# A nanobody against a bacterial FkbM-domain methyltransferase

The target is a methyltransferase FkbM domain-containing protein from bacteria, and the binder is a nanobody. Residues are numbered sequentially along each chain shown.

Target sequence: MPTIKGALRRLKEAFQVACFPNKFYIYPKDKYLYHNLSYSQEGEDMMLARFFLEQTQGFYVDVGAHHPQRFSNTYYFYLKGWRGINIDAMPGSMENFNKLRPEDINLEFPISDSNQTLTYYEFNEPALNGFCEKTAHERDGLRHYKIIDEKKLITYTLAEILDKYLPLNQEIDFLNIDVEGLDCQVLKSNNWQKYRPKMVLIEDLNLSSLSCIEESTVAAFMNKQDYKLYGKSVCTLIFTAKS

Starting nanobody sequence: QVQLVESGGGPVEAGGSLRLSCAASGRTLSGYIIAWFRQAPGKEREFLSVLFWNSGNTSIADSVKGRFTMSRDPAKITVYLQMNGLKPEDTAVYYCAAADKFSVFYVLEAEEYADWGQGTQVTVSS

Co-folded model of the target and the binder:
């Protein structure tokens, strides 16, 4: 509910705008007064910004990065001068990252719990390319669409990617995992004795509320690694390392 | 850098079996993949299987799945291709190839493998 003090302030501001329109507060920068710009899907970057308040430098690892800006948990920090590793499995996905975030380490690797092969289905229409066998076969033969190639990629563990690409002695401030259906495999593939991010974000679509947290296999795994639940967005669990 | 020598080829009757060997030397295979390819007369090299040296994990091409299996002997630094139910269309020169797993983006592409053996001939008679 508005306060009397808040209502009087709003009255004063309305009067000033009405009487001095060219001098006062209708310019676009005033339109954004008192807001925070978020790039994440659910405000995860704002939750992280609160945790890392006053920290001017940092390092992130983003598994399933997808796009350099859209729905990004990292772009807010990149703009503040943070750097990191962005990982996505889609061939060609790092072209936009290399253009828009060239100071980051941008990697095209499928991540899983072991070294194995993963089939990539290519269509005569590149927008239909992907890794899902069911979807690819449902689309093959519709209208003019056809699978024109099936390529096999190597999958890698997060531990071996970090062993190869993480700068020497670099601490990880946060790790984000959002790989649609492989989040637990990626989580388990890290070397938790060697690589201990201060914060871990992971998607968990099976939790509708905090009251269901005892049923989360992700939460049980993270607790075993000496992490505790810090927060939750609609689809994302956020953990912090125990002190 | 890896030296590869295939052996175990030869004539075999249709429906028969053969086991090919590929002995590796010249460096450690830590982080390497080893693949089998074959090349029939007038055709391009065809991917058959890959083995991840550190884990022993394998992947087999659909065209030979159920008939061919790949394995290794770490003590002998050797990989094997067990070929069962052989058909006349399996007649080809069989090659092993090796690469560091970080240097291969597309597993099926022969051009991405750095080291190759000389090959061993398999001839399947009807």

Every structure and outcome described here is the computed output of a structure prediction model; none has been tested at the bench, so whether any of these designs truly binds is unknown.

1. The first design carries N57F/K101L, changing one residue in CDR2 and one in CDR3 of the starting nanobody. The side chain of binder Asn57 hydrogen-bonds to the backbone of target Asn115, in a loop. Binder Lys101 hydrogen-bonds to Asn115, packs against Asn115 and Tyr156, and forms a salt bridge with Glu160 on a target helix; its own backbone also hydrogen-bonds to Tyr156. The modelled interface deteriorates severely, and the starting design remains the running best. The model no longer places the nanobody reliably on this site, so there are no new contacts to interpret. Phenylalanine cannot replace asparagine's side-chain hydrogen bond, which may contribute, but the pair does not show how the damage divides between the two positions.

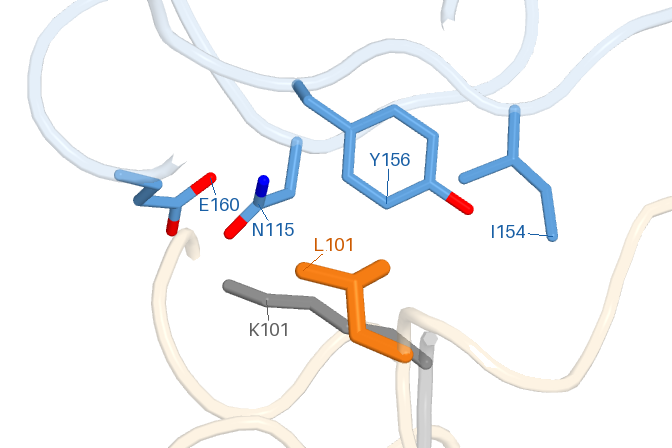
K101L in close-up, with the old side chain in gray, the new one in orange, and target residues Asn115, Ile154, Tyr156 and Glu160 in blue. Here and below, any dashes link polar atoms that lie close in one sampled model; only those that persist from model to model count as bonds in the text.

2. The next replacement is F105Y, in CDR3. Phe105 of the binder packs against target Pro91, in a loop, and Leu153, in a strand. The design comes out ahead in the prediction and becomes the running best. Tyr105 keeps both packing contacts and adds a hydrogen bond to target Glu108. The likely benefit is that tyrosine retains the aromatic ring while its hydroxyl gives the acidic neighbor a polar partner.

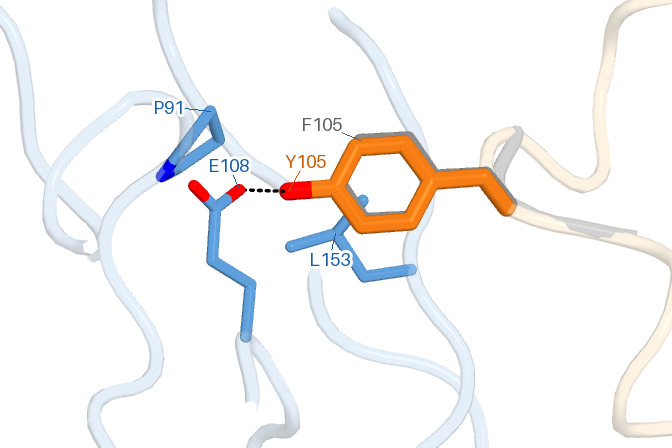
F105Y in close-up, with target residues Pro91, Glu108 and Leu153.

3. Two neighboring CDR3 residues change together in Y106S/V107L. Binder Tyr106 packs against target Lys151 and Leu153. Val107 packs against Thr117, Lys152 and Ile154, and its backbone pairs with that of Lys152 through a hydrogen bond. Predicted affinity is far lower, so the running best stays as it was. Once again the model finds no dependable placement, leaving no new contacts to compare. Serine is much smaller than tyrosine, and leucine is larger than valine, so either change could disturb the packing here; the combined result cannot say which matters more.

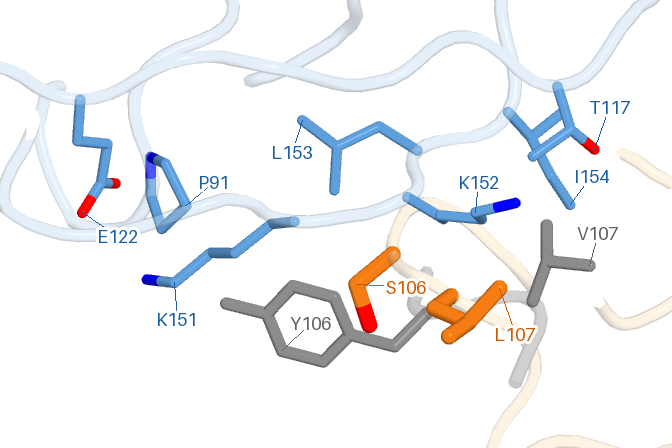
Y106S and V107L in close-up, with target residues Pro91, Thr117, Glu122, Lys151, Lys152, Leu153 and Ile154.

4. F102W exchanges one large aromatic residue for another in CDR3. Phe102 of the binder packs against target Phe109, Tyr156, Ile161, Lys164 and Tyr165, a cluster drawn from a strand, a loop and a helix. The prediction places this design about level with the running best, which is kept. Trp102 still packs against Phe109, Tyr156, Ile161 and Lys164, exchanging Tyr165 for Glu160, while binder Val104 now packs against Ile154. The near tie probably reflects how similarly the two broad, aromatic side chains cover this patch.

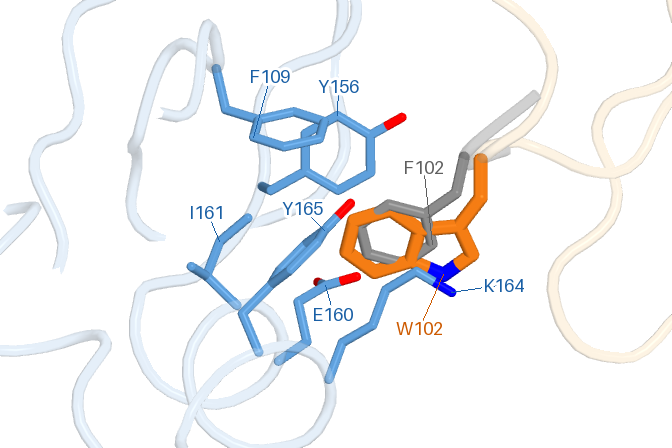
F102W in close-up, with target residues Phe109, Tyr156, Glu160, Ile161, Lys164 and Tyr165.

5. In CDR2, F52I replaces an aromatic side chain with a smaller aliphatic one. Binder Phe52 packs against target Asn115, Gln116, Thr117 and Ile154. The modelled interface deteriorates, and F52I is not carried forward. Ile52 keeps all of those contacts except Thr117, and binder Ser59 loses its hydrogen bond to the same threonine. Some contacts appear elsewhere, including a hydrogen bond from the Ser55 side chain to the backbone of Asn115, but they do not offset the predicted decline. A plausible reason is that isoleucine covers less surface than phenylalanine.

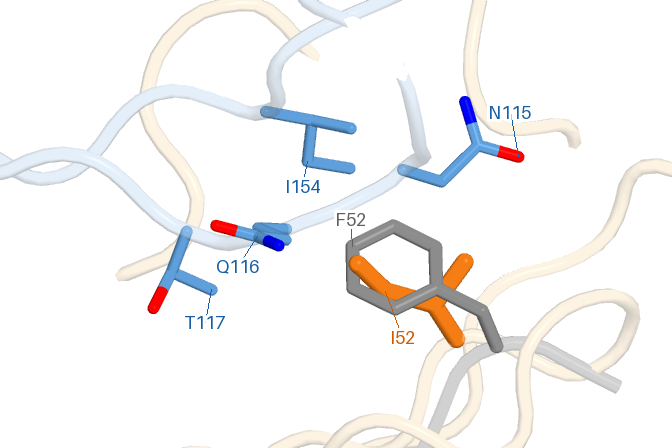
F52I in close-up, with target residues Asn115, Gln116, Thr117 and Ile154.

6. Y106Q tests a polar, non-aromatic side chain at a CDR3 position where binder Tyr106 packs against target Lys151 and Leu153. Predicted affinity is essentially unchanged, and the running best is retained. Gln106 still packs against Lys151 but gives up Leu153. Elsewhere, binder Val104 gains packing on Ile154 and Phe102 loses its contact with Tyr165. The result suggests that an aromatic ring at position 106 is not essential, perhaps because glutamine is still long enough to cover Lys151.

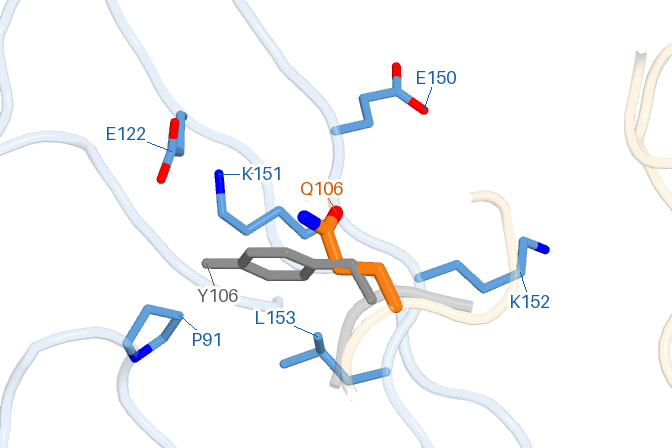
Y106Q in close-up, with target residues Pro91, Glu122, Glu150, Lys151, Lys152 and Leu153.

7. At the next CDR3 position but one, L108F introduces a larger, aromatic side chain. Binder Leu108 packs against target Lys152, in a strand. This design falls behind in the prediction, leaving the running best in place. Phe108 makes only slight contact with Glu150 and Lys152, although Val104 gains packing on Ile154. The bulky, nonpolar ring probably finds little to hold beside these charged residues.

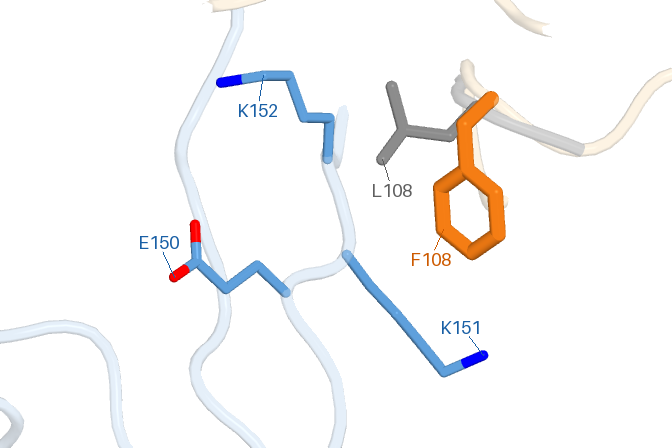
L108F in close-up, with target residues Glu150, Lys151 and Lys152.

8. L108Q puts a polar side chain at the same position, again replacing the leucine that packs against target Lys152. The modelled interface improves, and the design becomes the running best, now carrying F105Y and L108Q. The Gln108 side chain hydrogen-bonds to the backbone of both Glu150 and Lys152 and packs against Lys151 and Lys152. Glutamine probably suits this strand because it can hydrogen-bond to exposed backbone, which leucine and phenylalanine cannot do through their side chains.

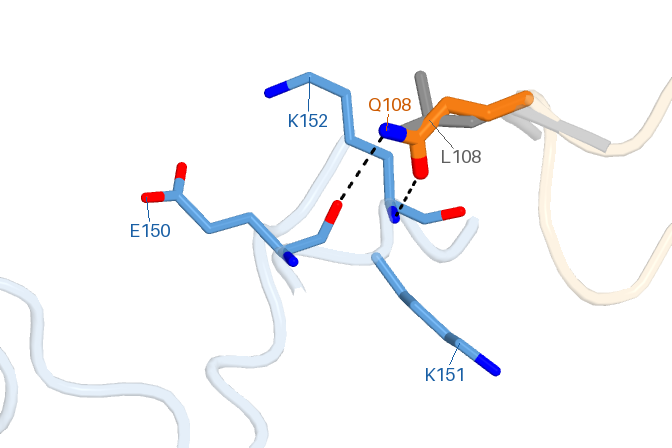
L108Q in close-up, with target residues Glu150, Lys151 and Lys152.

9. K101G removes the side chain of a CDR3 residue with several roles. Binder Lys101 hydrogen-bonds to target Asn115, packs against Asn115 and Tyr156, and forms a salt bridge with Glu160, while its backbone hydrogen-bonds to Tyr156. Predicted affinity is lower, and the lysine stays. Gly101 retains only the backbone hydrogen bond. Partial compensation appears nearby: Asp100 forms a salt bridge with Lys164, and Ser55 hydrogen-bonds to Asn115. However, Phe52 and Val107 both lose packing on Thr117. The likely problem is that glycine has no side chain with which to fill the space and pack against the target.

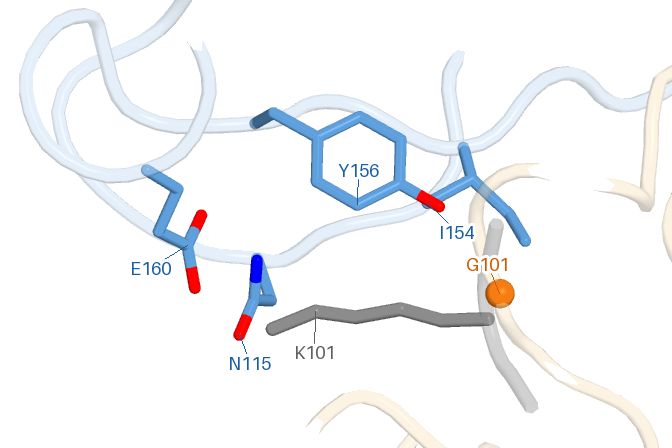
K101G in close-up, with target residues Asn115, Ile154, Tyr156 and Glu160.

10. Y105Q/Y106M removes two adjacent aromatic side chains from CDR3. In the running best, binder Tyr105 hydrogen-bonds to target Glu108 and packs against Leu153, while Tyr106 packs against Lys151 and Leu153. The pair comes out behind in the prediction and is set aside. Gln105 keeps the hydrogen bond to Glu108 but loses the packing on Leu153; Met106 preserves both of tyrosine's contacts. Val104 also gains a backbone hydrogen bond to Tyr156. The lost packing at position 105 is a reasonable suspect, though the two replacements were not separated.

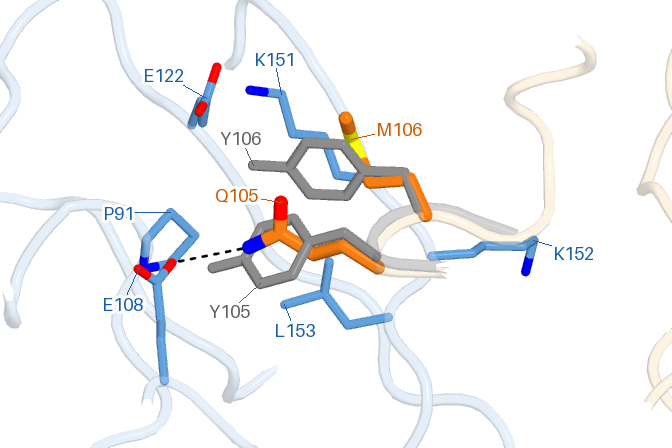
Y105Q and Y106M in close-up, with target residues Pro91, Glu108, Glu122, Lys151, Lys152 and Leu153.

11. T28S/Y106D combines a conservative replacement in CDR1 with an acidic one in CDR3. Binder Thr28 makes no steady contact with the target, whereas Tyr106 packs against Lys151 and Leu153. The design moves ahead in predicted affinity, and both replacements join the running best. Ser28 likewise makes no steady contact. Asp106 packs against Lys151, and its side chain hydrogen-bonds to the backbone of Lys152. Tyr105 gains packing on Lys151, while Gln108 loses its contact with Lys151 and its hydrogen bond to the backbone of Lys152. Aspartate's negative charge probably suits this lysine-rich edge, but T28S was not tested apart from it.

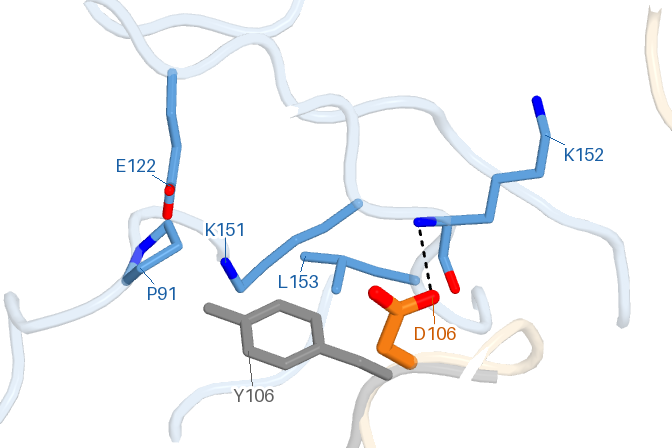
Y106D in close-up, with target residues Pro91, Glu122, Lys151, Lys152 and Leu153.

12. K101I replaces the CDR3 lysine with a branched, nonpolar residue. Binder Lys101 still hydrogen-bonds to target Asn115, packs against Asn115 and Tyr156, and forms a salt bridge with Glu160; its backbone hydrogen-bonds to Tyr156. There is no clear predicted difference from the running best, which keeps its lysine. Ile101 packs against Ile154 and Tyr156 and retains the backbone hydrogen bond. The side-chain polar contacts disappear, as does the hydrogen bond between Tyr105 and Glu108. New nonpolar packing may roughly balance those losses.

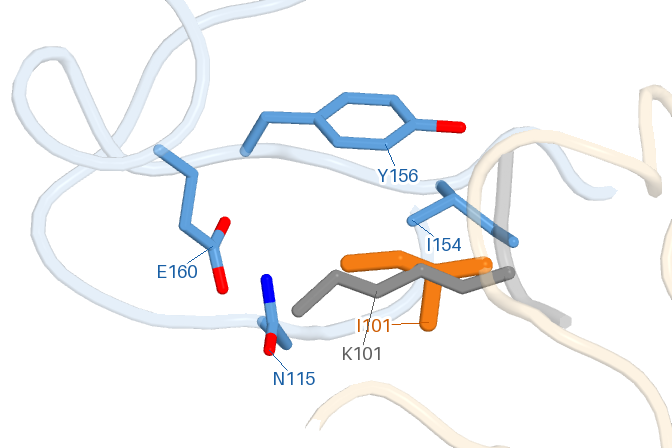
K101I in close-up, with target residues Asn115, Ile154, Tyr156 and Glu160.

13. I33G removes a nonpolar side chain from CDR1. Binder Ile33 makes only marginal contact with target Ile154. The modelled interface becomes worse, so Ile33 is kept. Gly33 has no steady target contact. Losing such a small contact does not fully explain the decline; glycine's lack of a side chain may also matter within the nanobody itself, but the contacts cannot establish that.

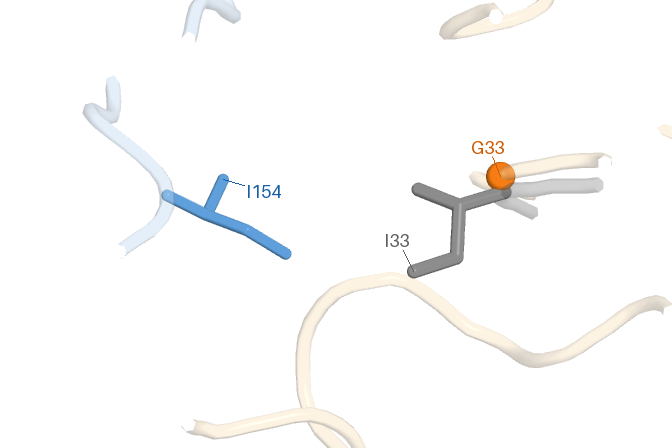
I33G in close-up, with target residue Ile154.

14. Y105R places a positive charge in CDR3 opposite an acidic target residue. Binder Tyr105 hydrogen-bonds to target Glu108 and packs against Lys151 and Leu153. The prediction scarcely separates this design from the running best, and Tyr105 is retained. Arg105 forms a salt bridge with Glu108, and its backbone pairs with that of Ile154 through a hydrogen bond, but the packing on Lys151 and Leu153 is lost. Attraction between opposite charges probably compensates for the missing aromatic contacts.

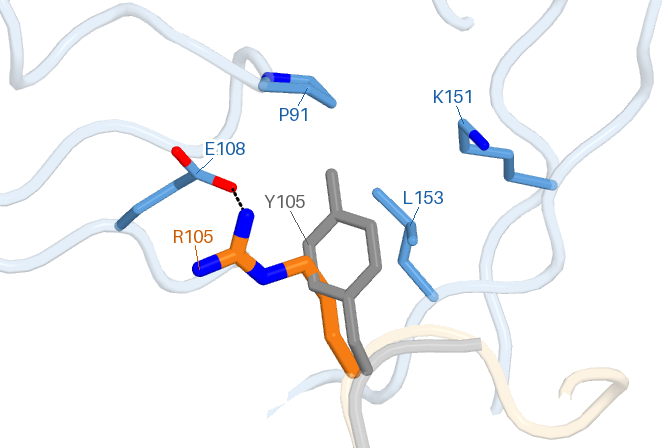
Y105R in close-up, with target residues Pro91, Glu108, Lys151 and Leu153.

The overall best is therefore the design carrying T28S, F105Y, Y106D and L108Q, which the model places far ahead of the starting nanobody.

Final nanobody sequence: QVQLVESGGGPVEAGGSLRLSCAASGRSLSGYIIAWFRQAPGKEREFLSVLFWNSGNTSIADSVKGRFTMSRDPAKITVYLQMNGLKPEDTAVYYCAAADKFSVYDVQEAEEYADWGQGTQVTVSS

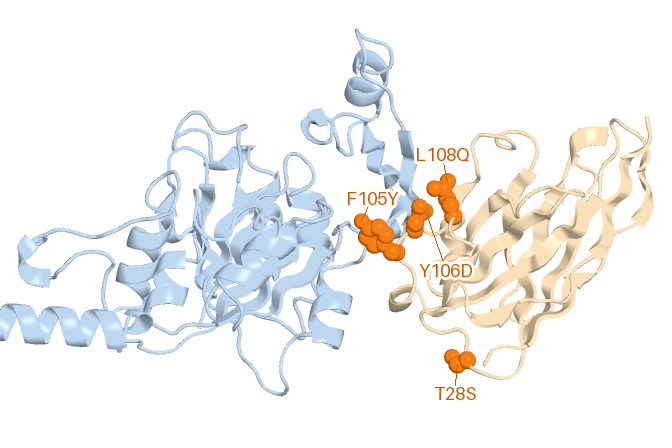
The whole final complex, with the target in pale blue, the nanobody in pale orange, and the side chains that differ from the start shown as orange spheres.

What this target wants from a binder, as far as these predictions show, is a nonpolar core with well-matched polar contacts along its edge. In CDR2, position 52 favors phenylalanine over isoleucine for packing around Asn115, Gln116, Thr117 and Ile154. In CDR3, position 102 favors a large aromatic residue: phenylalanine and tryptophan perform similarly against the patch around Phe109, Tyr156 and Ile161. Position 101 needs a substantial side chain. Lysine and isoleucine are nearly equivalent there by different means, whereas glycine is unfavorable.

Along the strand from Glu150 to Ile154, polar groups do well where they meet a suitable partner. Position 105 favors tyrosine over phenylalanine, and arginine is a close alternative, with Glu108 the polar partner for both. Position 108 favors glutamine over leucine, with phenylalanine poorer still. Position 106 accepts tyrosine or glutamine about equally; aspartate looks promising beside Lys151 and Lys152, though its gain arrived together with T28S.

The predictions advise against stripping position 33 or 101 down to glycine, and against putting a bulky nonpolar ring at position 108. Caution is also sensible at positions 57 and 107, where asparagine and valine make apparently useful contacts, but their replacements were tried only in combinations that fared very badly. Burying more nonpolar surface is not enough by itself: the favored side chains also match the shape, charge and hydrogen-bonding groups of the target residues they face.